# Changing a nanobody against a WYL domain-containing protein

The target was a WYL domain-containing protein from Flavobacteriaceae.

Target sequence: MHRNLFIRSINEKLIIKLTFNSIEKGILTRNCIPFDFGPSRRFRDKSQRYHFLVLDGASGRHNLSILPIQIVKIELTEKHFSPSDFIKWKPNWFIKRNWGVYS

Starting nanobody, numbered sequentially along the chain: EVQLLESGGGEVQPGGSLRLSCAASGFTFSTNFMSWYRQAPGKQREWVSTILTDGSTFYAESVKGRFTISRDNAKNTLYLQMSSLRAEDTAVYYCATPNFKDDDDLVGDRYYWGQGTLVTVKP

Computed backbone of the complex, before any changes:
């Protein structure tokens, strides 16, 4: 269940290996920080998307917002992230989490 | 204004070592992850390594075990220690950090880039 693994990785602050179907590039695998599930302003259709920060991505892109159907596999890793790695402003999350001052 | 300035490139024999530096300013260095990329002549730019704010590191398979990324938050400086250099490592090396401006849902989709520093490994 991709959703259960995704939520667990947020709660435990785990880096994940994400395998997904990129519309432009086919199947890719990336190391990511998972951070939310919900609509994105980048997409007018208000579709629910999984949001990831890509750590080893191709040049020019680090933020990934994909539909559930695009997820092939989520693998948890033993490496952790800190919310301070990427949060610059007060967040407004769709998924509740206990990230201290970054909740 | 964000500025990233790479240095430390040069010519080296195969098997040699170099240490690259990237001086950063215009943003809070300690709260941004930092990356190295490289671009060989005639090739697309490729990811080399990333370091998180807690010191966790990630490497491209082609450099794993030979390159070490590190950071010094007191000096706002990113480093890449390169050893066991090969001809295939010849490239312009860039440091990079995410541009998070202008987006409420963490959608910033571009990096700030340095001007690059050339590493030439002689055949």
């Amino acid at each position: 269940m991709h959703r259960n693994l995704f939520i667990r990785s947020i709660n435990e602050k785990l880096i994940i290996k994400l395998t997904f179907n990129s519309i432009e590039k086919g199947i890719l695998t990336r190391n990511c920080i998972p951070f939310d599930f919900g609509p994105s302003r980048r997409f007018r259709d208000k579709s629910q998307r999984y949001h990831f920060l890509v750590l080893d991505g191709a040049s020019g892109r680090h933020n990934l917002s994909i539909l559930p159907i695009q997820i092939v596999k989520i693998e948890l890793t033993e490496k952790h992230f800190s919310p301070s790695d990427f949060i610059k402003w007060k967040p407004n999350w769709f998924i509740k989490r206990n990230w201290g001052v970054y909740s | 204004e964000v500025q990233l300035l790479e240095s430390g490139g040069g010519e080296v024999q195969p098997g040699g070592s170099l240490r690259l530096s990237c001086a950063a300013s215009g943003f809070t260095f300690s709260t941004n992850f930092m990356s190295w990329y490289r671009q060989a002549p005639g090739k697309q730019r490729e990811w080399v390594s990333t370091i998180l704010t807690d010191g966790s590191t990630f490497y491209a398979e082609s450099v794993k075990g030979r390159f070490t990324i590190s950071r010094d938050n007191a000096k706002n400086t990113l480093y890449l220690q390169m050893s066991s250099l090969r001809a295939e490592d010849t490239a312009v090396y860039y440091c990079a950090t995410p541009n998070f401006k202008d987006d409420d849902d963490l959608v910033g989709d571009r990096y700030y880039w340095g001007q690059g520093t050339l590493v030439t490994v002689k055949p």

Every structure and outcome here reflects a prediction model's view of the interface, not a laboratory measurement.

## 1. F100Y, D105T and V107T

In the binder's third binding loop, CDR3, F100 lay against target F86, K88 and W89, while D105 and V107 made only glancing contacts. The predicted outcome of F100Y, D105T and V107T for target engagement was a loss. The variant could not be placed reliably, leaving the cause open. The starting design remained the reference, the best design so far.

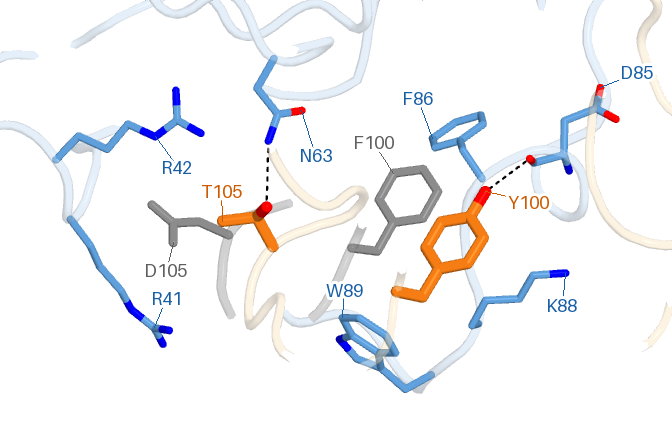
F100Y and D105T near target R42, F86, K88 and W89, with old side chains gray, new ones orange and target residues blue. Each close-up shows one of several predicted models, with close polar atoms joined by dashes; the discussion ignores those that don't recur across predictions.

## 2. G108Y, D109A and Y111R

Further along CDR3, G108 and Y111 contacted target H62, and D109 formed a salt bridge with target R61. Introducing G108Y, D109A and Y111R gave looser predicted binding. No dependable pose emerged. Alanine cannot form a salt bridge, but any of the three changes could have been responsible.

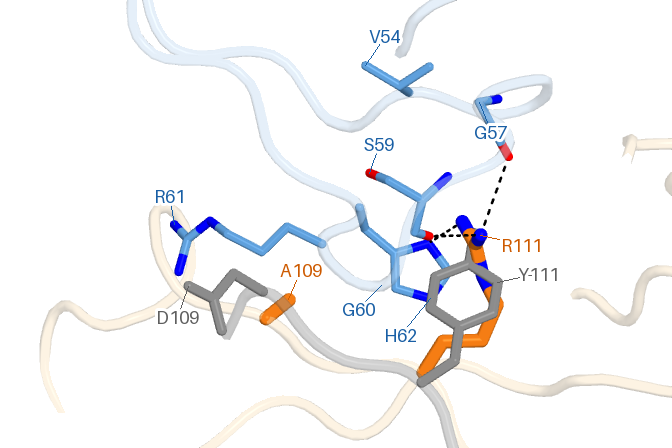
Y111R and D109A near target R61 and H62.

## 3. S56D, F58Y and F100H

In CDR2, S56 grazed target H80 and F58 rested on target I15, N31, L55 and K79. With S56D and F58Y, plus F100H in CDR3, binding was predicted to be severely compromised. The pose was again uncertain, though making two packed phenylalanines more polar may have been costly.

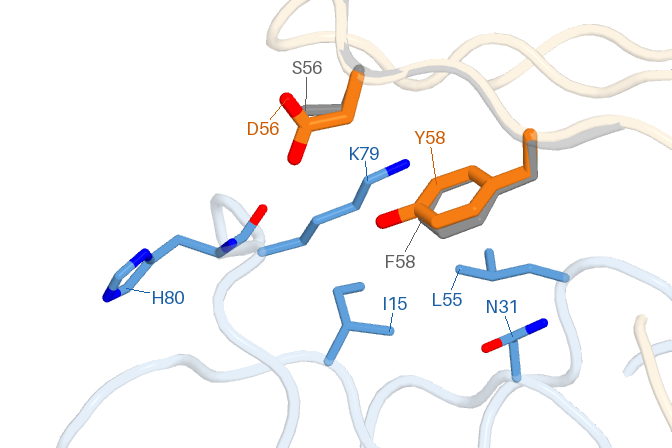
F58Y and S56D laid onto the earlier pose, near target I15, N31, L55, K79 and H80.

## 4. D103Y

D103 in CDR3 only brushed target R41. Relative to the reference, D103Y seemed to favor complex formation in the model. The tyrosine settled against target W89, and an aromatic ring plausibly suited that tryptophan better than a short, charged side chain. Elsewhere, framework Y37 switched its hydrogen bond from target G57 to H62. This variant became the reference.

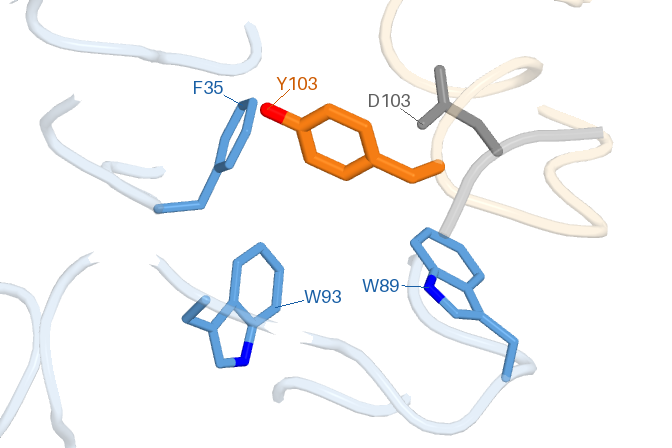
D103Y near target F35, W89 and W93, with the old binder laid onto the new pose.

## 5. T53S

T53 in CDR2 leaned on target D85 and hydrogen-bonded to it through both backbone and side chain. As a variant of the reference, T53S was a stronger predicted binder. Serine kept both bonds, and binder T31 and F33 gained backbone hydrogen bonds to the same aspartate. Removing a methyl group may have let CDR1 settle around it. T53S was carried forward alongside D103Y.

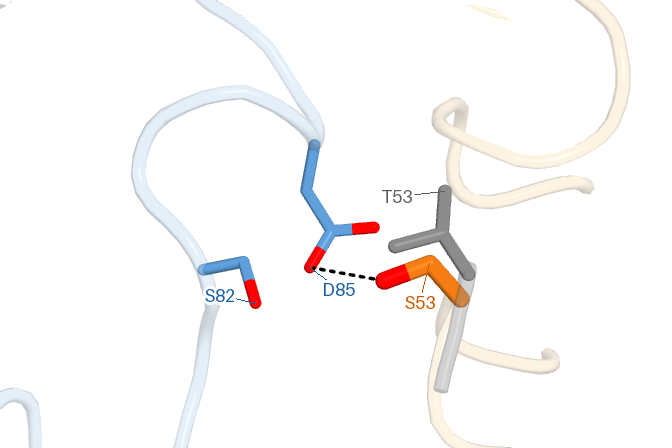
T53S beside target S82 and D85.

## 6. V107T

V107 in CDR3 rested against target R42, its backbone bonded to target N63. The computed outcome of V107T was a loss of engagement. Threonine kept the bond but lay against target F35, while binder Y103 left target W89 and binder L106 lost its bond to N63. Although similar in shape to valine, the polar side chain apparently rearranged the loop.

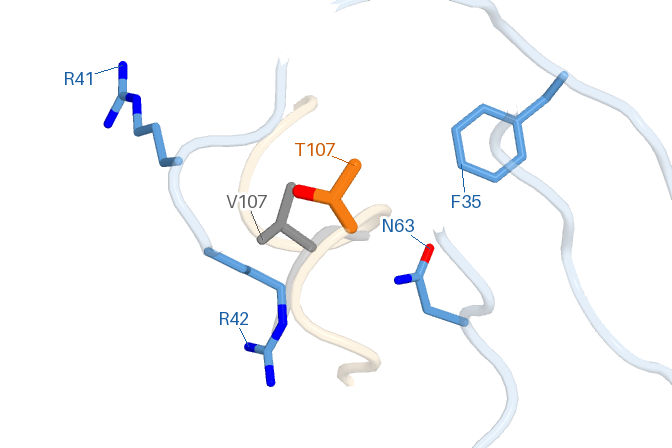
V107T among target F35, R41, R42 and N63.

## 7. L106S

L106 in CDR3 nestled among target F35, F86 and W89, with a backbone bond to target N63. With L106S introduced, the model showed looser binding. Serine merely skimmed target R42, probably being too small and polar to cover the aromatic patch as leucine had.

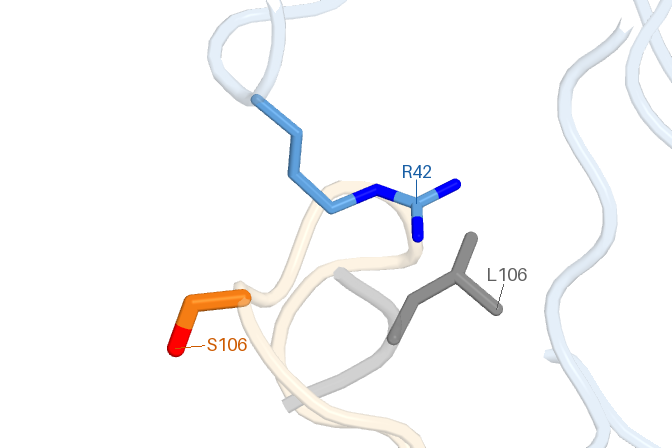
L106S near target R42, with the old binder laid onto the new pose.

## 8. N99W

N99 in CDR3 had no consistent partner on the target. With N99W, binding was expected to be essentially untouched. Tryptophan reached target K88, but this added contact brought no clear benefit, and the change was not kept.

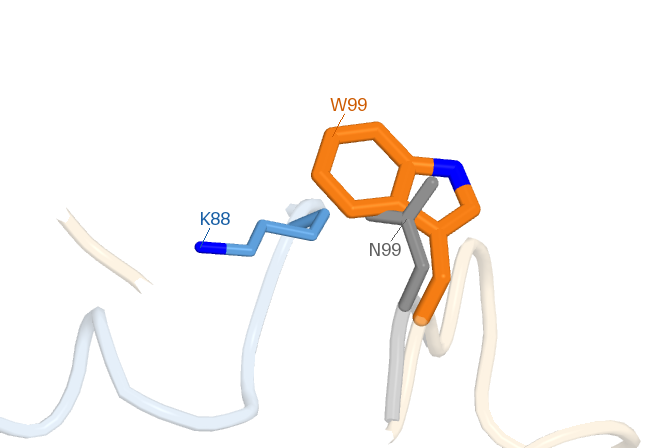
N99W beside target K88.

## 9. K101L

K101 in CDR3 made only light contact with target W89. Relative to the reference, K101L seemed to leave modelled complex formation unaffected. Leucine lay against target K88, while binder V107 lost its backbone bond to target N63, perhaps cancelling any gain. The reference stood.

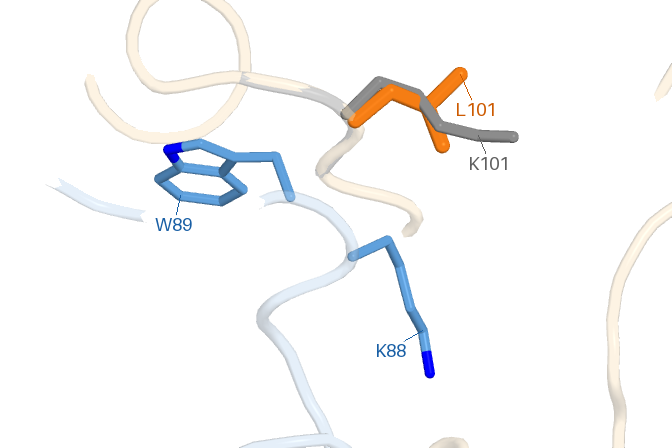
K101L near target K88 and W89.

## 10. T31I, N99R and Y103K

T31 in CDR1 hydrogen-bonded to target D85 and K88. In CDR3, N99 was unengaged and Y103 touched target R41, W89 and W93. The predicted outcome of T31I, N99R and Y103K was a loss.

Lysine formed a salt bridge with target D36 and lay along F35 and W93, while arginine found no steady partner. Isoleucine traded both hydrogen bonds for contact with target S84. That trade may have outweighed the new bridge, though no change was isolated.

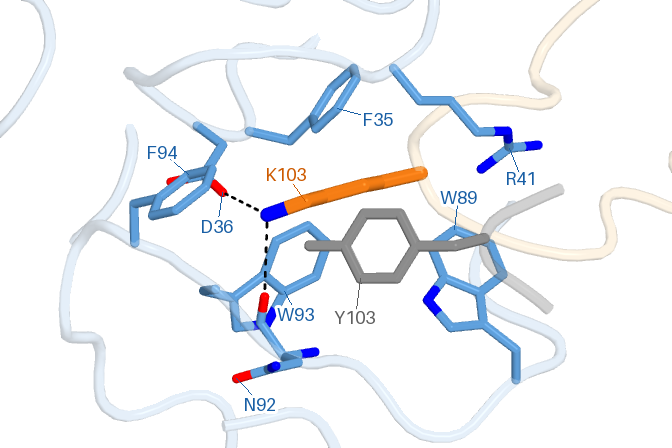
Y103K among target F35, D36, W89, N92 and W93.

## 11. F100Y, Y103T and D109Y

Binder F100 and Y103 both touched target W89, and binder D109 hydrogen-bonded to target H62 and N63. Introducing F100Y, Y103T and D109Y loosened computed binding. Y100 lost contact with target L53 and F86, which Y109 now touched, without the aspartate's hydrogen bonds. T103 held nothing consistently. All three changes could have contributed.

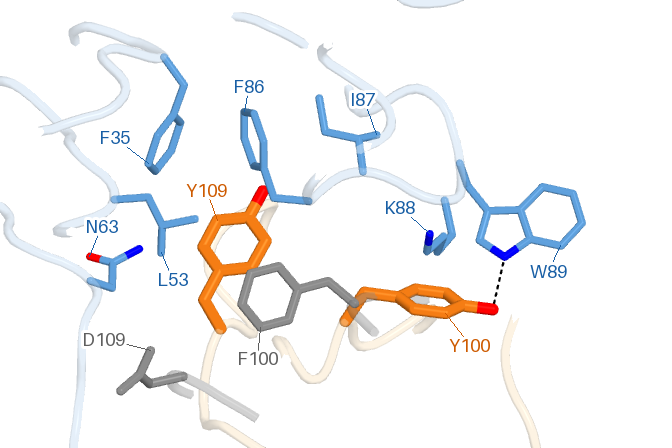
D109Y and F100Y near target L53, N63, F86, K88 and W89.

## 12. F33R, F100M and Y111H

F33 in CDR1 covered target L53, L55 and D85. In CDR3, F100 met target L53, F86 and W89, and Y111 met target H62. With F33R, F100M and Y111H, modelled binding was badly compromised.

Arginine bonded to target D85 but left L55, methionine made only a backbone bond to target W89, and histidine had no stable contact. Losing so much ring packing at once was the likely cause.

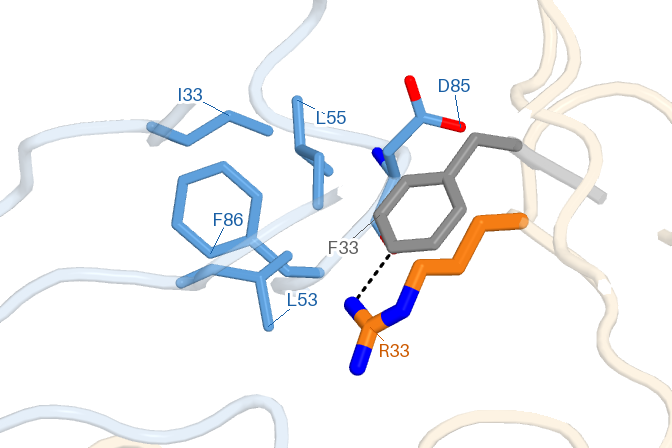
F33R among target I33, L53, L55, D85 and F86.

## 13. T50W

T50 in CDR2 hydrogen-bonded to the backbone of target L55. Relative to the reference, T50W was predicted to strongly disfavor complex formation. Tryptophan still bonded to L55 and even added packing, but the binder lost links from T31 to target D85, L52 to target I15 and V107 to target N63. The local contacts did not explain so large a loss, although the bulky ring may have nudged the binder out of position.

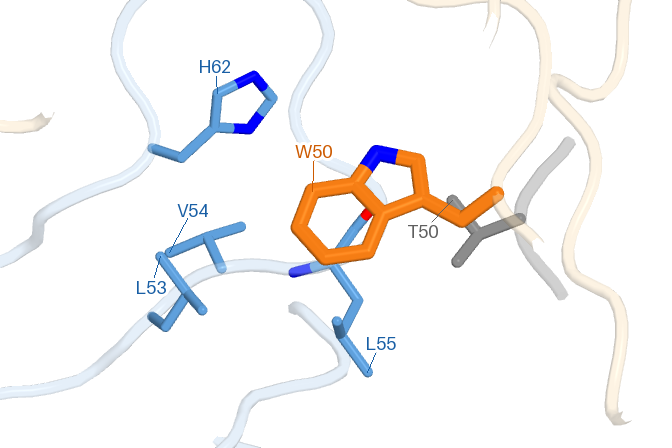
T50W near target L53, V54, L55 and H62.

## 14. D109W

D109 in CDR3 hydrogen-bonded to the target's H62 side chain and its backbone at H62 and N63. As a variant of the reference, D109W was a weaker predicted binder. Tryptophan spread over target L53, H62 and N63, but retained only the bond to the H62 backbone. Extra surface apparently could not replace the polar network.

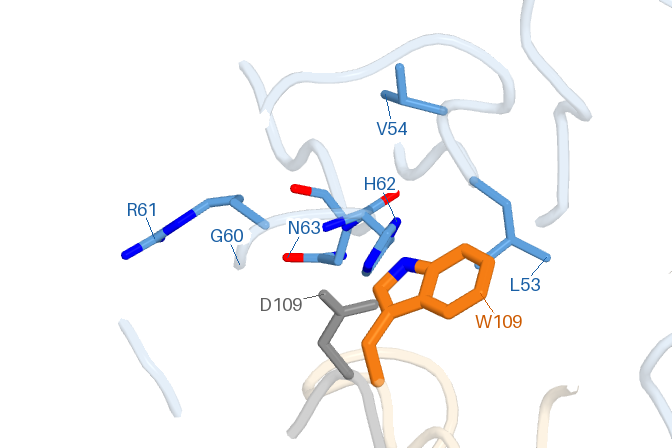
D109W near target L53, R61, H62 and N63.

## 15. D109T

D109T replaced the same hydrogen-bonding aspartate with a small, uncharged polar residue. The modelled outcome for engagement was a loss. Threonine scarcely reached target N63 and, as with tryptophan, binder Y103 left target W89 and binder L106 lost its bond to N63. Together, the two variants suggested that the carboxylate helped hold CDR3 in place.

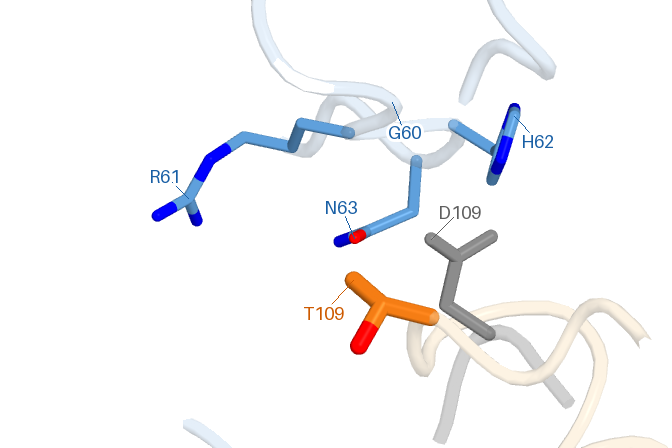
D109T near target G60, R61, H62 and N63.

## 16. N32R, Y103P and V107S

N32 in CDR1 bonded to target K88. In CDR3, Y103 touched target R41, W89 and W93, and V107 met target R42 and N63. Introducing N32R, Y103P and V107S left predicted binding about steady.

Proline sat against target F35 and W89, while arginine and serine made little or no contact. The whole binder shifted, so new contacts with target G57 and H62 may have compensated. None of these changes was kept.

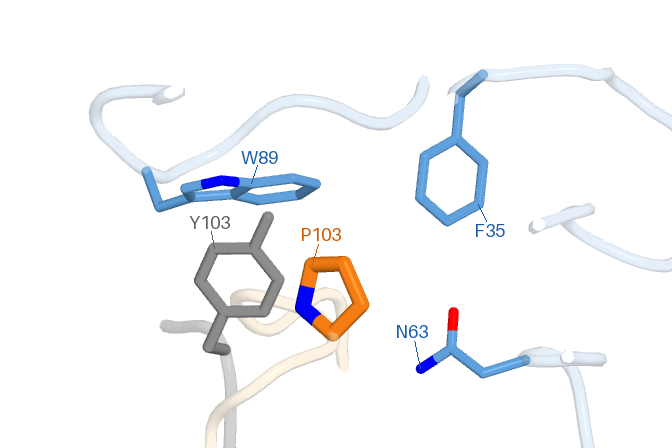
Y103P near target F35, N63 and W89, with the old binder laid onto the new pose.

## 17. D54N, D104G and Y111F

D54 in CDR2 grazed target H80. In CDR3, D104 formed a salt bridge with target R41 and Y111 rested on target H62. With D54N, D104G and Y111F, binding was predicted to improve.

Asparagine, which unlike aspartate has a side-chain hydrogen bond donor, bonded to the backbone of target H80. Phenylalanine kept the H62 contact. Glycine gave up the salt bridge but may have relaxed the loop, where F100 gained a backbone bond to target F86. No single change could be credited, and all three entered the reference.

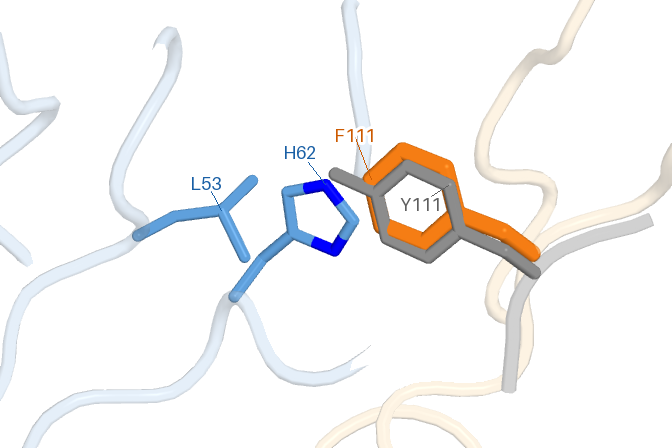
Y111F beside target L53 and H62.

## 18. F100Y

Binder F100 now sat against target L53, F86 and W89, pairing its backbone with those of target F86 and K88. Relative to the new reference, F100Y alone seemed to disfavor the modelled complex. Tyrosine touched only K88 and W89, without either backbone bond, and binder L106 came off its aromatic patch. The site probably had no good place for the added hydroxyl.

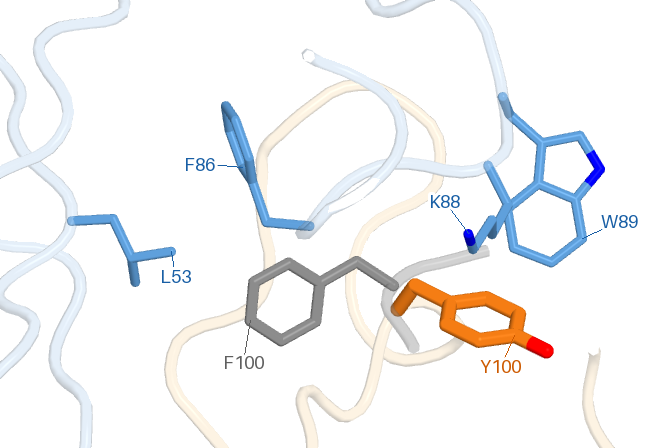
F100Y among target L53, F86, K88 and W89.

## 19. L52V, D102I and L106V

L52 in CDR2 touched target I15 and F81. In CDR3, D102 brushed target W89 and L106 covered target F35, F86 and W89. The variant combining L52V, D102I and L106V was a much weaker predicted binder.

Both valines left the leucines' partners, with V52 meeting target L55 and V106 target N63. Isoleucine took up target F35, F86 and W93, and binder F100 lost both backbone bonds. The loop may have refilled the patch at the expense of its backbone pairing.

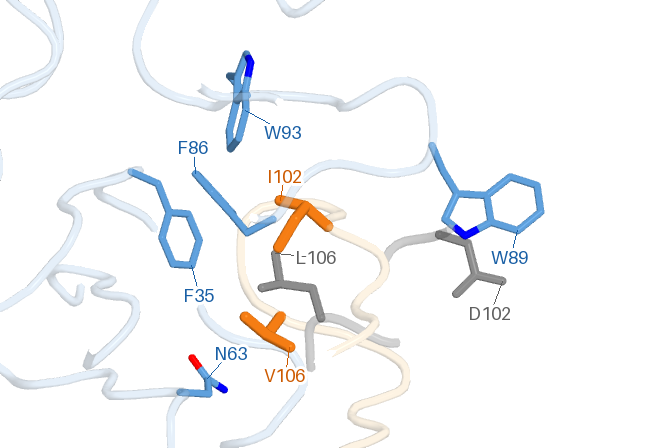
L106V and D102I near target F35, N63, F86, W89 and W93.

## What this target wants from a binder

The best design was variant 17, which carried T53S, D54N, D103Y, D104G and Y111F. It was predicted to bind far better than the start, with a confidently modelled interface.

Final sequence: EVQLLESGGGEVQPGGSLRLSCAASGFTFSTNFMSWYRQAPGKQREWVSTILSNGSTFYAESVKGRFTISRDNAKNTLYLQMSSLRAEDTAVYYCATPNFKDYGDLVGDRFYWGQGTLVTVKP

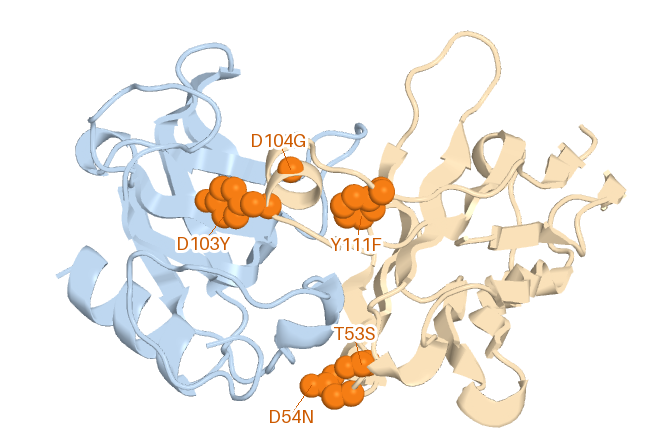
The final complex, with the target pale blue, the binder pale orange and side chains that differ from the start as orange spheres.

The predictions favored hydrophobic cover for target F35, L53, F86 and W89, supplied by phenylalanine at binder position 100, leucine at 106 and tyrosine rather than aspartate at 103. Binder F33, L52 and F58 extended that cover across target I15, L55 and F81.

Around this core, they favored compact hydrogen-bonding residues: binder T31 and S53 at target D85, and binder D109 at target H62, with an aromatic ring alongside at 111. Binder N54 and G104 were supported only as part of a combined change.

The predictions argued against added polarity at binder positions 100 and 106, threonine at 107, a bulky ring at 50 and replacing the aspartate at 109. Extra hydrophobic contact with target K88 from binder positions 99 or 101 offered no clear gain.